Engineer: Which surface of the Gsl1434 protein does this minibinder cover?

Target: MLEYILEFPEQLAGKTPDEIARMIGELPVGWQTETLRKGSKKGQGWVLREYNLEGQPTGRMIRWHPGGGRHGPQPYWRVNTFNGKSDIIC

Starting binder: QNLSEKDWDDDDDALLESLNYRRYELKKLAKERKKLGESKASTIFLIAEAREDMVREAEREAGSKEMRRFALRLIGNIFIEAVAAALA

Backbone model:
């Protein structure tokens, strides 16, 4: 499920972090649940971040932002893969 | 050359995380290809392709002129380090 969301991030549209967490279930090895690390909403949000076996963050992630930052007041999702970041997904 | 936290948001943090992983990967690539007996020239070609990809990513995704300049400088350092590893 998680890799499917990375490939098709539009699946996030209209969903809450709780709904996405239930869809994914148990996280694959190397993935952790965190909060935003930077910006005006640091410590908030919901972030799934991938680490490799050596503990290096790979840059792959699924981010939920509560809104009120650089992209308007609406909560949104963004996904980062090895091909870059997705569009903003509300 | 120093960024303050006010110039940096979660999108910029993700960009820098991606670039730092490429730094790790390129060092590993240089080492692994040396072990496999691949030519230095072919390895440097792959490192140069990776640099172009990182530049495009930084140009597309940096949230400010200051972050873009920082990211491009980081990419230059990554390239130099990876080429040095390939030539060692």
């Amino acid at each position: 499920m998680l890799e499917y969301i990375l490939e098709f991030p539009e699946q996030l549209a209209g969903k809450t972090p709780d709904e996405i967490a239930r869809m994914i279930g148990e996280l694959p090895v190397g993935w952790q649940t965190e909060t935003l690390r930077k910006g005006s909403k640091k410590g908030q949000g919901w972030v799934l971040r991938e680490y490799n076996l050596e503990g290096q963050p790979t840059g792959r992630m699924i981010r939920w932002h509560p809104g009120g930052g650089r992209h308007g007041p609406q909560p949104y999702w963004r996904v980062n893969t090895f091909n870059g970041k997705s569009d903003i997904i509300c | 050359q120093n960024l303050s936290e006010k110039d940096w948001d979660d999108d910029d943090d993700a960009l820098l995380e991606s670039l730092n992983y490429r730094r790790y990967e390129l060092k590993k690539l240089a080492k692994e290809r040396k072990k496999l007996g691949e030519s230095k020239a072919s390895t440097i070609f792959l490192i140069a392709e990776a640099r172009e990809d990182m530049v495009r990513e930084a140009e597309r995704e940096a949230g400010s002129k200051e972050m873009r300049r920082f990211a491009l400088r980081l990419i230059g350092n990554i390239f130099i380090e990876a080429v040095a590893a390939a030539l060692a």

Analyst: A patch of strands and loops rich in arginine and lysine. The binder's acidic opening loop and first helix lie across it, and its second helix reaches target Lys85. All structures and binding outcomes here are computed predictions, not assay results.

Engineer: In the first trial, does the binder swap E57L enhance binding?

Analyst: Yes, predicted binding is enhanced, making this the current lead. In the second helix, Glu57 has no stable contact, and leucine only grazes target Gly84. Binder Arg22 and Arg60 gain hydrogen bonds to the backbone of target Phe82 and Asn83, respectively, so the benefit may be indirect.

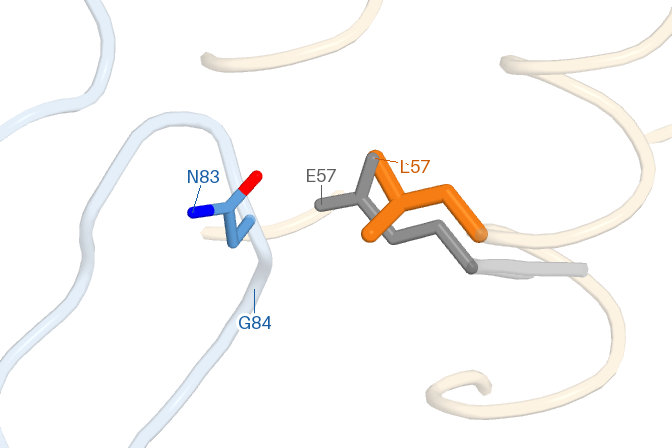
E57L near target Asn83 and Gly84, with the old side chain gray, the new one orange and target residues blue. Only one of the repeated predictions is pictured each time, with dashes for its possible hydrogen bonds; a bond that most other predictions lack is treated as absent in the text.

Engineer: Does E17D give the target a stronger partner than the current lead?

Analyst: No, a far weaker one is predicted. Glu17, in the first helix, forms salt bridges with target Arg37 and Arg49. Aspartate loses Arg37 and the packing against target Gly59, probably because it is shorter.

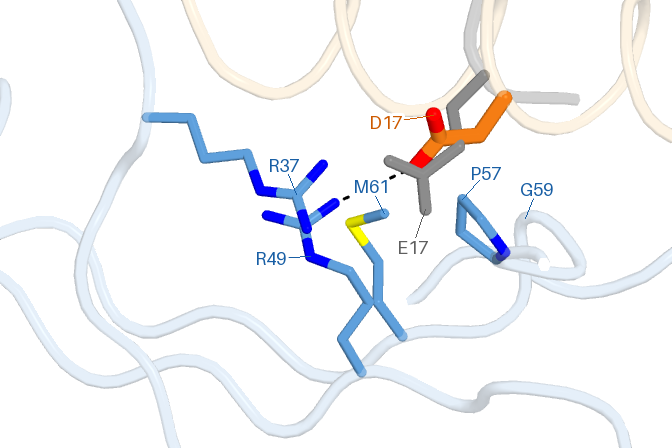
E17D with target Arg37, Arg49, Pro57 and Gly59.

Engineer: Rate A14M as positive, negative or null for affinity.

Analyst: Negative, as modelled. Ala14 rests against target Met61. Methionine reaches further across the strands, but binder Glu17 loses its packing on target Pro57 and Gly59. The bulk may displace the helix.

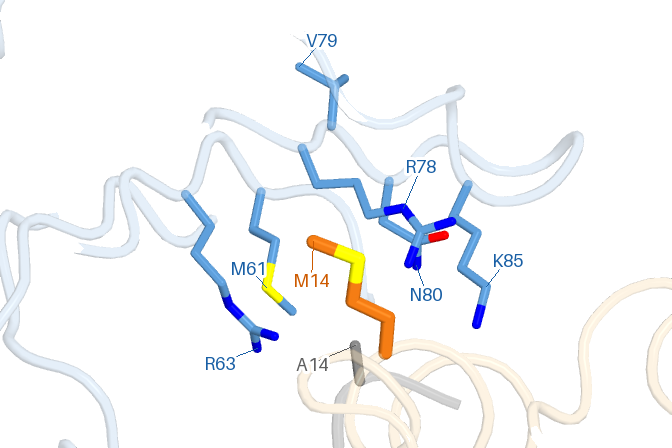
A14M with target Met61, Arg63, Arg78 and Asn80.

Engineer: Does E5T compromise binding?

Analyst: No, it is predicted to match the current lead. The opening loop loses a salt bridge to target Lys38, apparently a dispensable one.

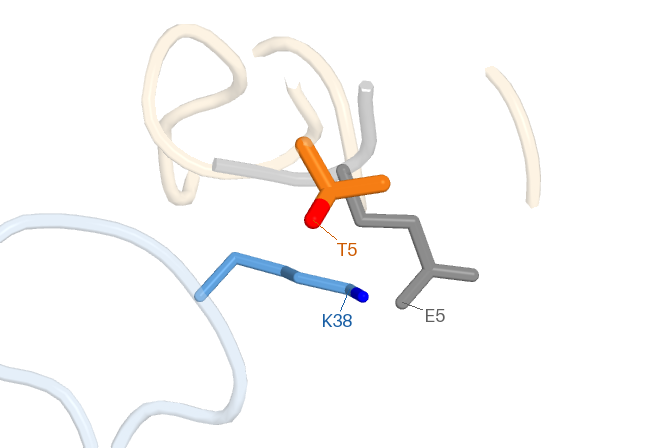
E5T with target Lys38.

Engineer: Is binding enhanced by S18Q?

Analyst: No, computed binding is essentially unaltered. Ser18 brushes target Gly59, whereas glutamine packs there and hydrogen-bonds to the backbone of target Thr81. Binder Tyr24 loses its bond to target Asn52, perhaps cancelling the gain.

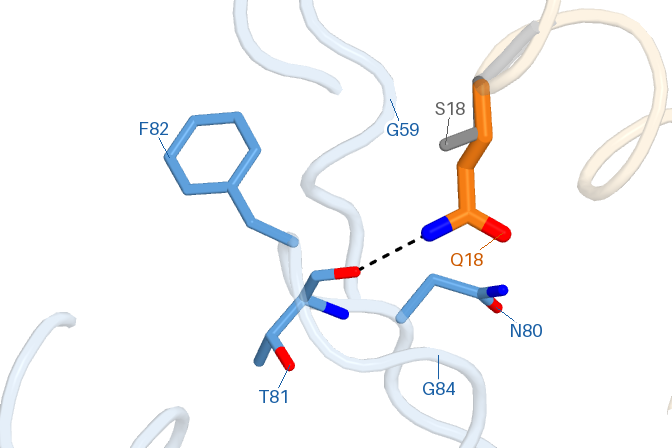
S18Q with target Gly59 and Thr81.

Engineer: Would D10Y make a stronger partner?

Analyst: No, a much weaker one is expected. Asp10, early in the first helix, packs against target Leu36 and pairs with target Arg63. With tyrosine, the binder cannot be placed reliably. Lost charge and added bulk are plausible causes.

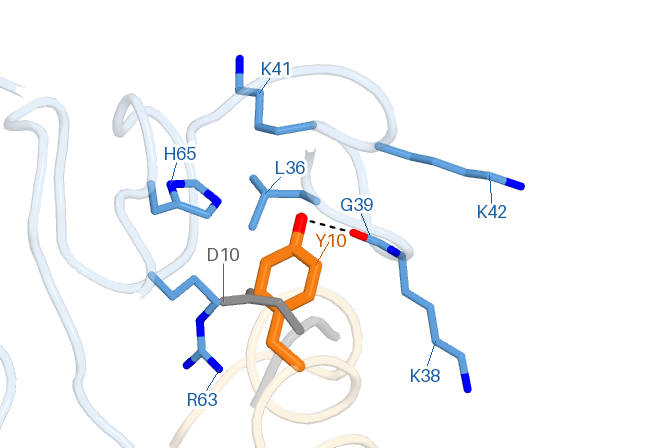
D10Y with target Leu36, Lys38 and Arg63.

Engineer: How does R22H rate for affinity?

Analyst: Strongly negative, by prediction. Arg22 hydrogen-bonds to the backbone of target Phe82, while histidine makes no lasting contact, probably for lack of reach.

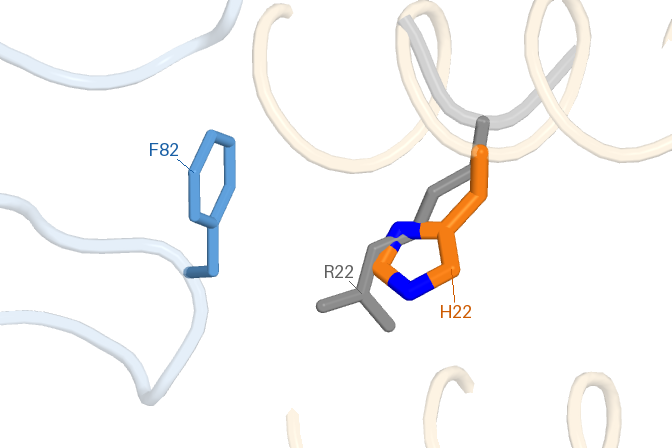
R22H with target Phe82.

Engineer: Is binding compromised by Y24K?

Analyst: Yes, modelled binding falls sharply. Tyr24, further along the first helix, hydrogen-bonds to target Asn52 and Glu54. Lysine retains only the packing against target Gln56, suggesting that a flexible chain cannot replace the ring and its hydroxyl.

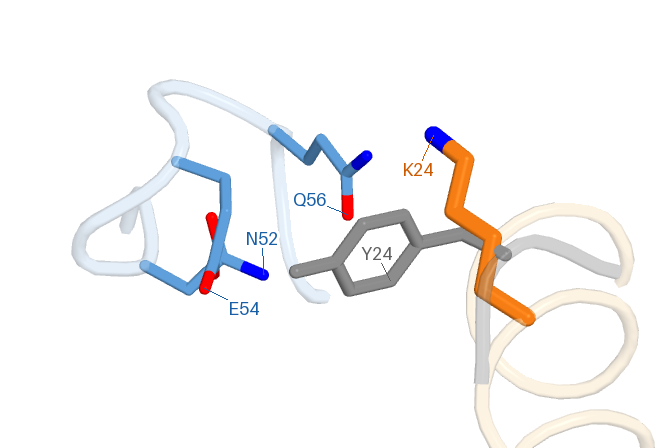
Y24K with target Asn52, Glu54 and Gln56.

Engineer: Does R22L/K28L/R60F enhance binding?

Analyst: No, predicted binding is greatly diminished, with no dependable placement. These greasy side chains cannot make the arginines' hydrogen bonds to the backbone of target Phe82 and Asn83. Binder Lys28 only skims target Glu54, but this trial cannot apportion blame.

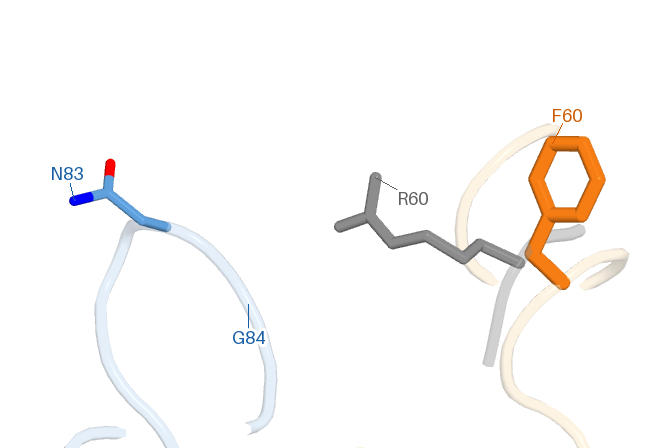
R60F with target Asn83 and Gly84.

Engineer: Does the target get a stronger partner with E17R?

Analyst: No, a far weaker one is predicted, and its position is uncertain. A positive charge replaces the acid paired with target Arg37 and Arg49, so repulsion is likely.

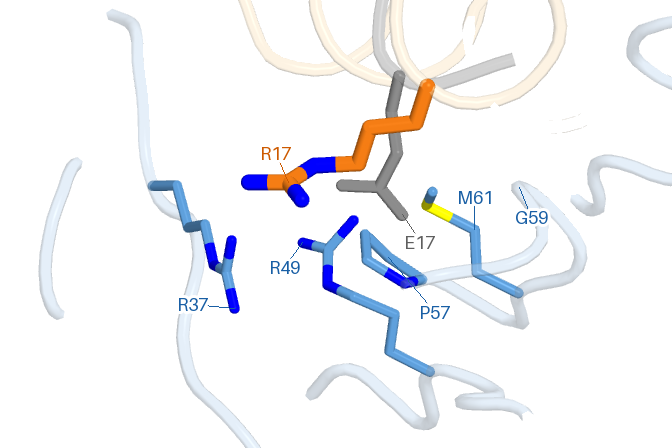
E17R with target Arg37 and Arg49.

Engineer: Is S18T positive, negative or null for affinity?

Analyst: Positive, as computed, so it joins E57L in the current lead. Serine brushes only target Gly59, while threonine also lightly meets target Thr58, Thr81 and Phe82. Its extra methyl may improve the fit. Binder Glu61 also gains a salt bridge to target Lys85.

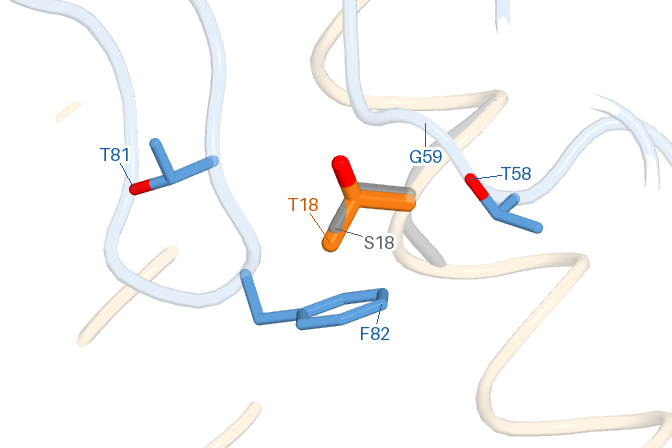
S18T with target Thr58, Gly59, Thr81 and Phe82.

Engineer: On this new lead, does E17D compromise binding?

Analyst: Yes, expected binding drops. Aspartate still packs against target Pro57 but loses the salt bridges to target Arg37 and Arg49, again suggesting insufficient reach.

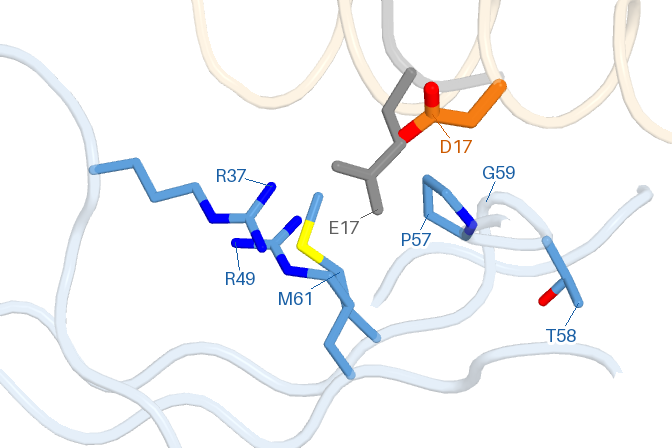
E17D with target Arg37, Arg49 and Pro57.

Engineer: Is binding enhanced by E61S?

Analyst: No, it is essentially unaltered in the prediction. Serine gives up glutamate's packing and its salt bridge to target Lys85, but keeps a hydrogen bond to that residue's backbone. New contacts, including binder Asp13 pairing with target Lys38, may compensate.

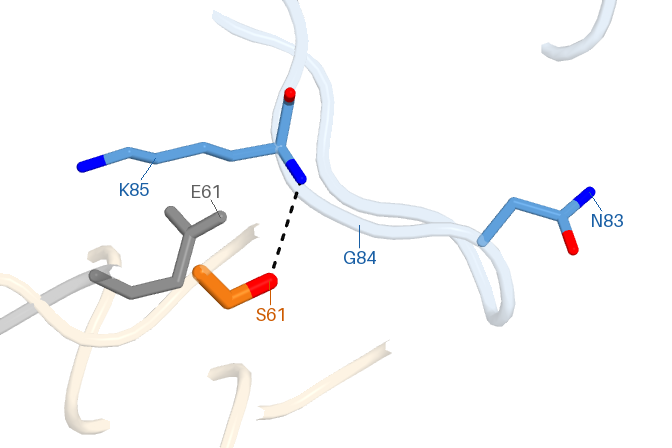
E61S with target Gly84 and Lys85.

Engineer: Does Y24E yield a stronger partner?

Analyst: No, a much weaker one, as modelled. Tyrosine's bonds to target Asn52 and Glu54 vanish, and glutamate scarcely reaches target Gln56. Since either charge fares badly here, losing tyrosine itself probably matters most.

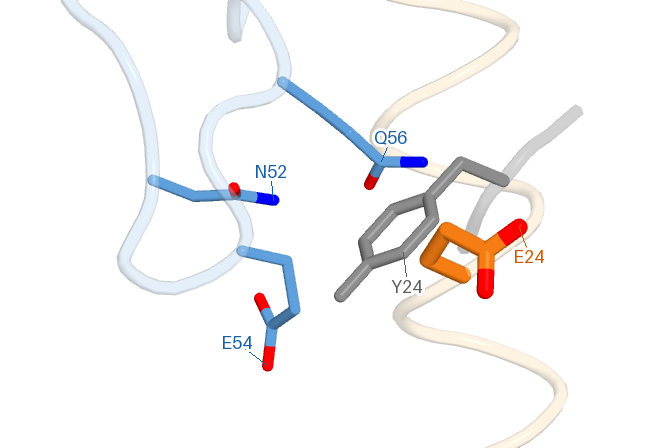
Y24E with target Asn52, Glu54 and Gln56.

Engineer: Rate D12P for affinity.

Analyst: Strongly negative, by prediction, with no trustworthy bound arrangement. Asp12 only grazes target Arg70, so contacts explain little. Proline may distort the start of the first helix.

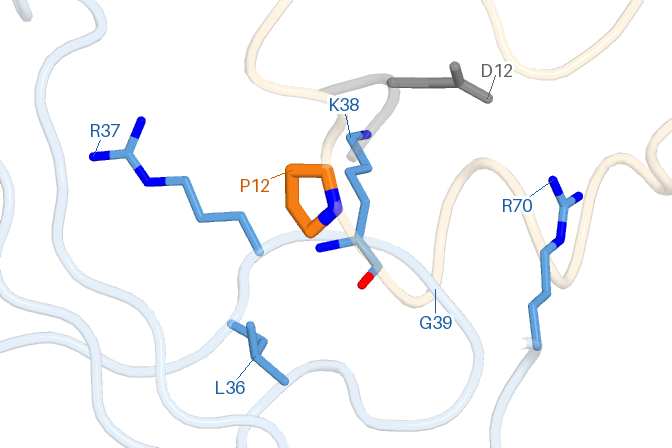
D12P, laid onto the earlier design's pose, with target Lys38 and Arg70.

Engineer: Does D10T compromise binding?

Analyst: Yes, computed binding suffers badly. Threonine touches target Arg63 but loses the salt bridge and the packing against target Leu36. Together with D10Y, this points to the lost acid more than to size.

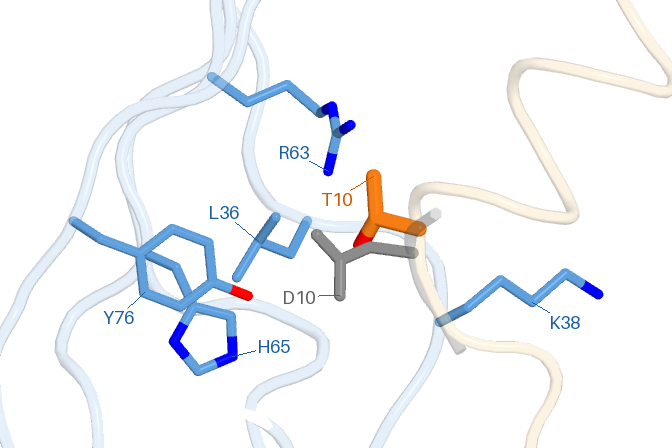
D10T with target Leu36 and Arg63.

Engineer: Is binding enhanced by E17D/V55I/E61S?

Analyst: Yes, predicted binding is enhanced, and all three swaps enter the current lead. Asp17 keeps only its packing against target Pro57, Ser61 bonds to the backbone of target Lys85, and position 55 has no stable target contact before or after. Binder Trp8 and Asp11 gain hydrogen bonds to target Lys38 and Asn80, respectively. Alone, E17D is unfavorable and E61S neutral, while V55I is never isolated. The gain belongs to the combination, and the contacts do not clearly explain it.

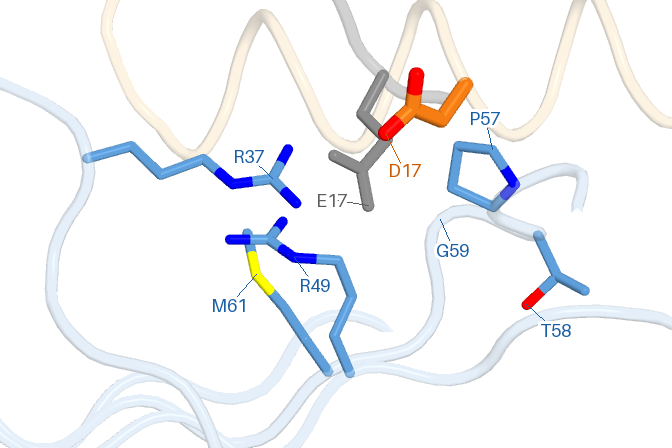
E17D, from the combined swap, with target Arg37, Arg49 and Pro57.

Engineer: Does D10E/D11Y/D17E give the target a stronger partner?

Analyst: No, a far weaker one is predicted. Glu10 pairs with target Arg63 and Arg78, and Glu17 regains target Arg37 and Arg49. Tyr11, however, trades aspartate's salt bridges to target Arg63 and Arg78 for packing and hydrogen bonds around target Asp87, and binder Trp8 and Ser61 lose their hydrogen bonds. Losing Asp11 may be costly, but no variant isolates it.

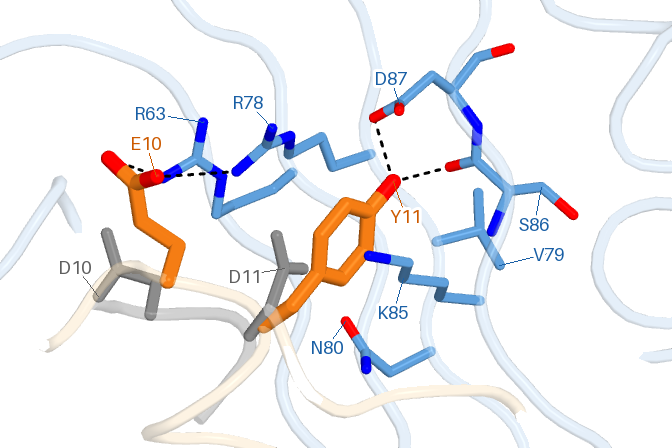
D10E/D11Y with target Arg63, Arg78, Asn80 and Asp87.

Engineer: Is Y21T positive, negative or null for affinity?

Analyst: Negative, as modelled. Tyr21, in the first helix, lies against target Asn52, Thr58 and Phe82. Threonine instead hydrogen-bonds to the backbone of target Pro57, apparently a poor exchange for the ring's broad packing.

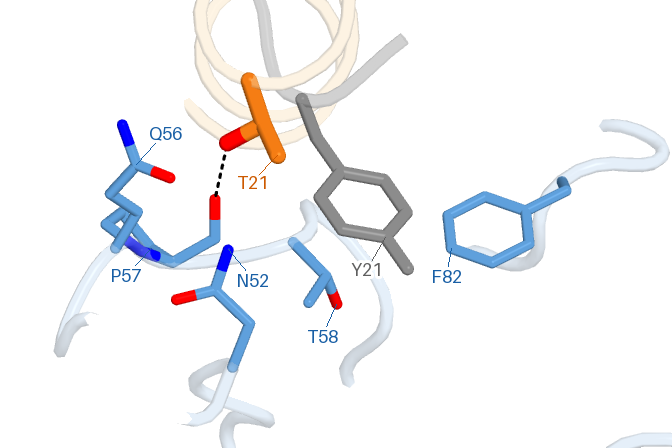
Y21T with target Asn52, Pro57, Thr58 and Phe82.

Engineer: Which design is best overall?

Analyst: The one carrying E17D/S18T/V55I/E57L/E61S. It is predicted to bind far better than the start, with a confidently modelled interface.

Final binder: QNLSEKDWDDDDDALLDTLNYRRYELKKLAKERKKLGESKASTIFLIAEAREDMIRLAERSAGSKEMRRFALRLIGNIFIEAVAAALA

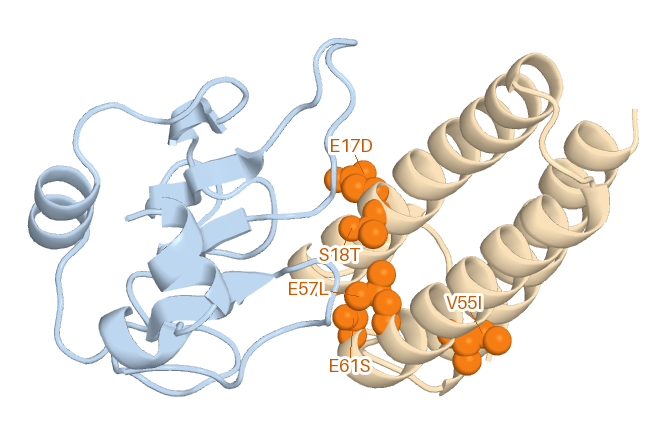
The whole final complex, with the target pale blue, the binder pale orange and side chains that differ from the start as orange spheres.

Engineer: What does this target want from a binder?

Analyst: The predictions favor acids early in the first helix: Asp10 against target Arg63, Asp11 pairing with target Arg63 and Arg78, and Asp13 with target Lys38. They favor a small side chain at binder position 14, with binder Thr18, Tyr21 and Leu57 gathered around target Phe82. Binder Arg60 and Ser61 supply hydrogen bonds to the backbone of that same target loop.

They also favor keeping binder Arg22 and Tyr24, although neither is among the final design's main contacts. Binder position 17 suits an acid, with glutamate preferred unless aspartate comes with V55I/E61S. The things to avoid in the binder are a positive charge at 17, proline at 12, bulk at 14, losing the acid at 10, and trading away the tyrosines at 21 and 24.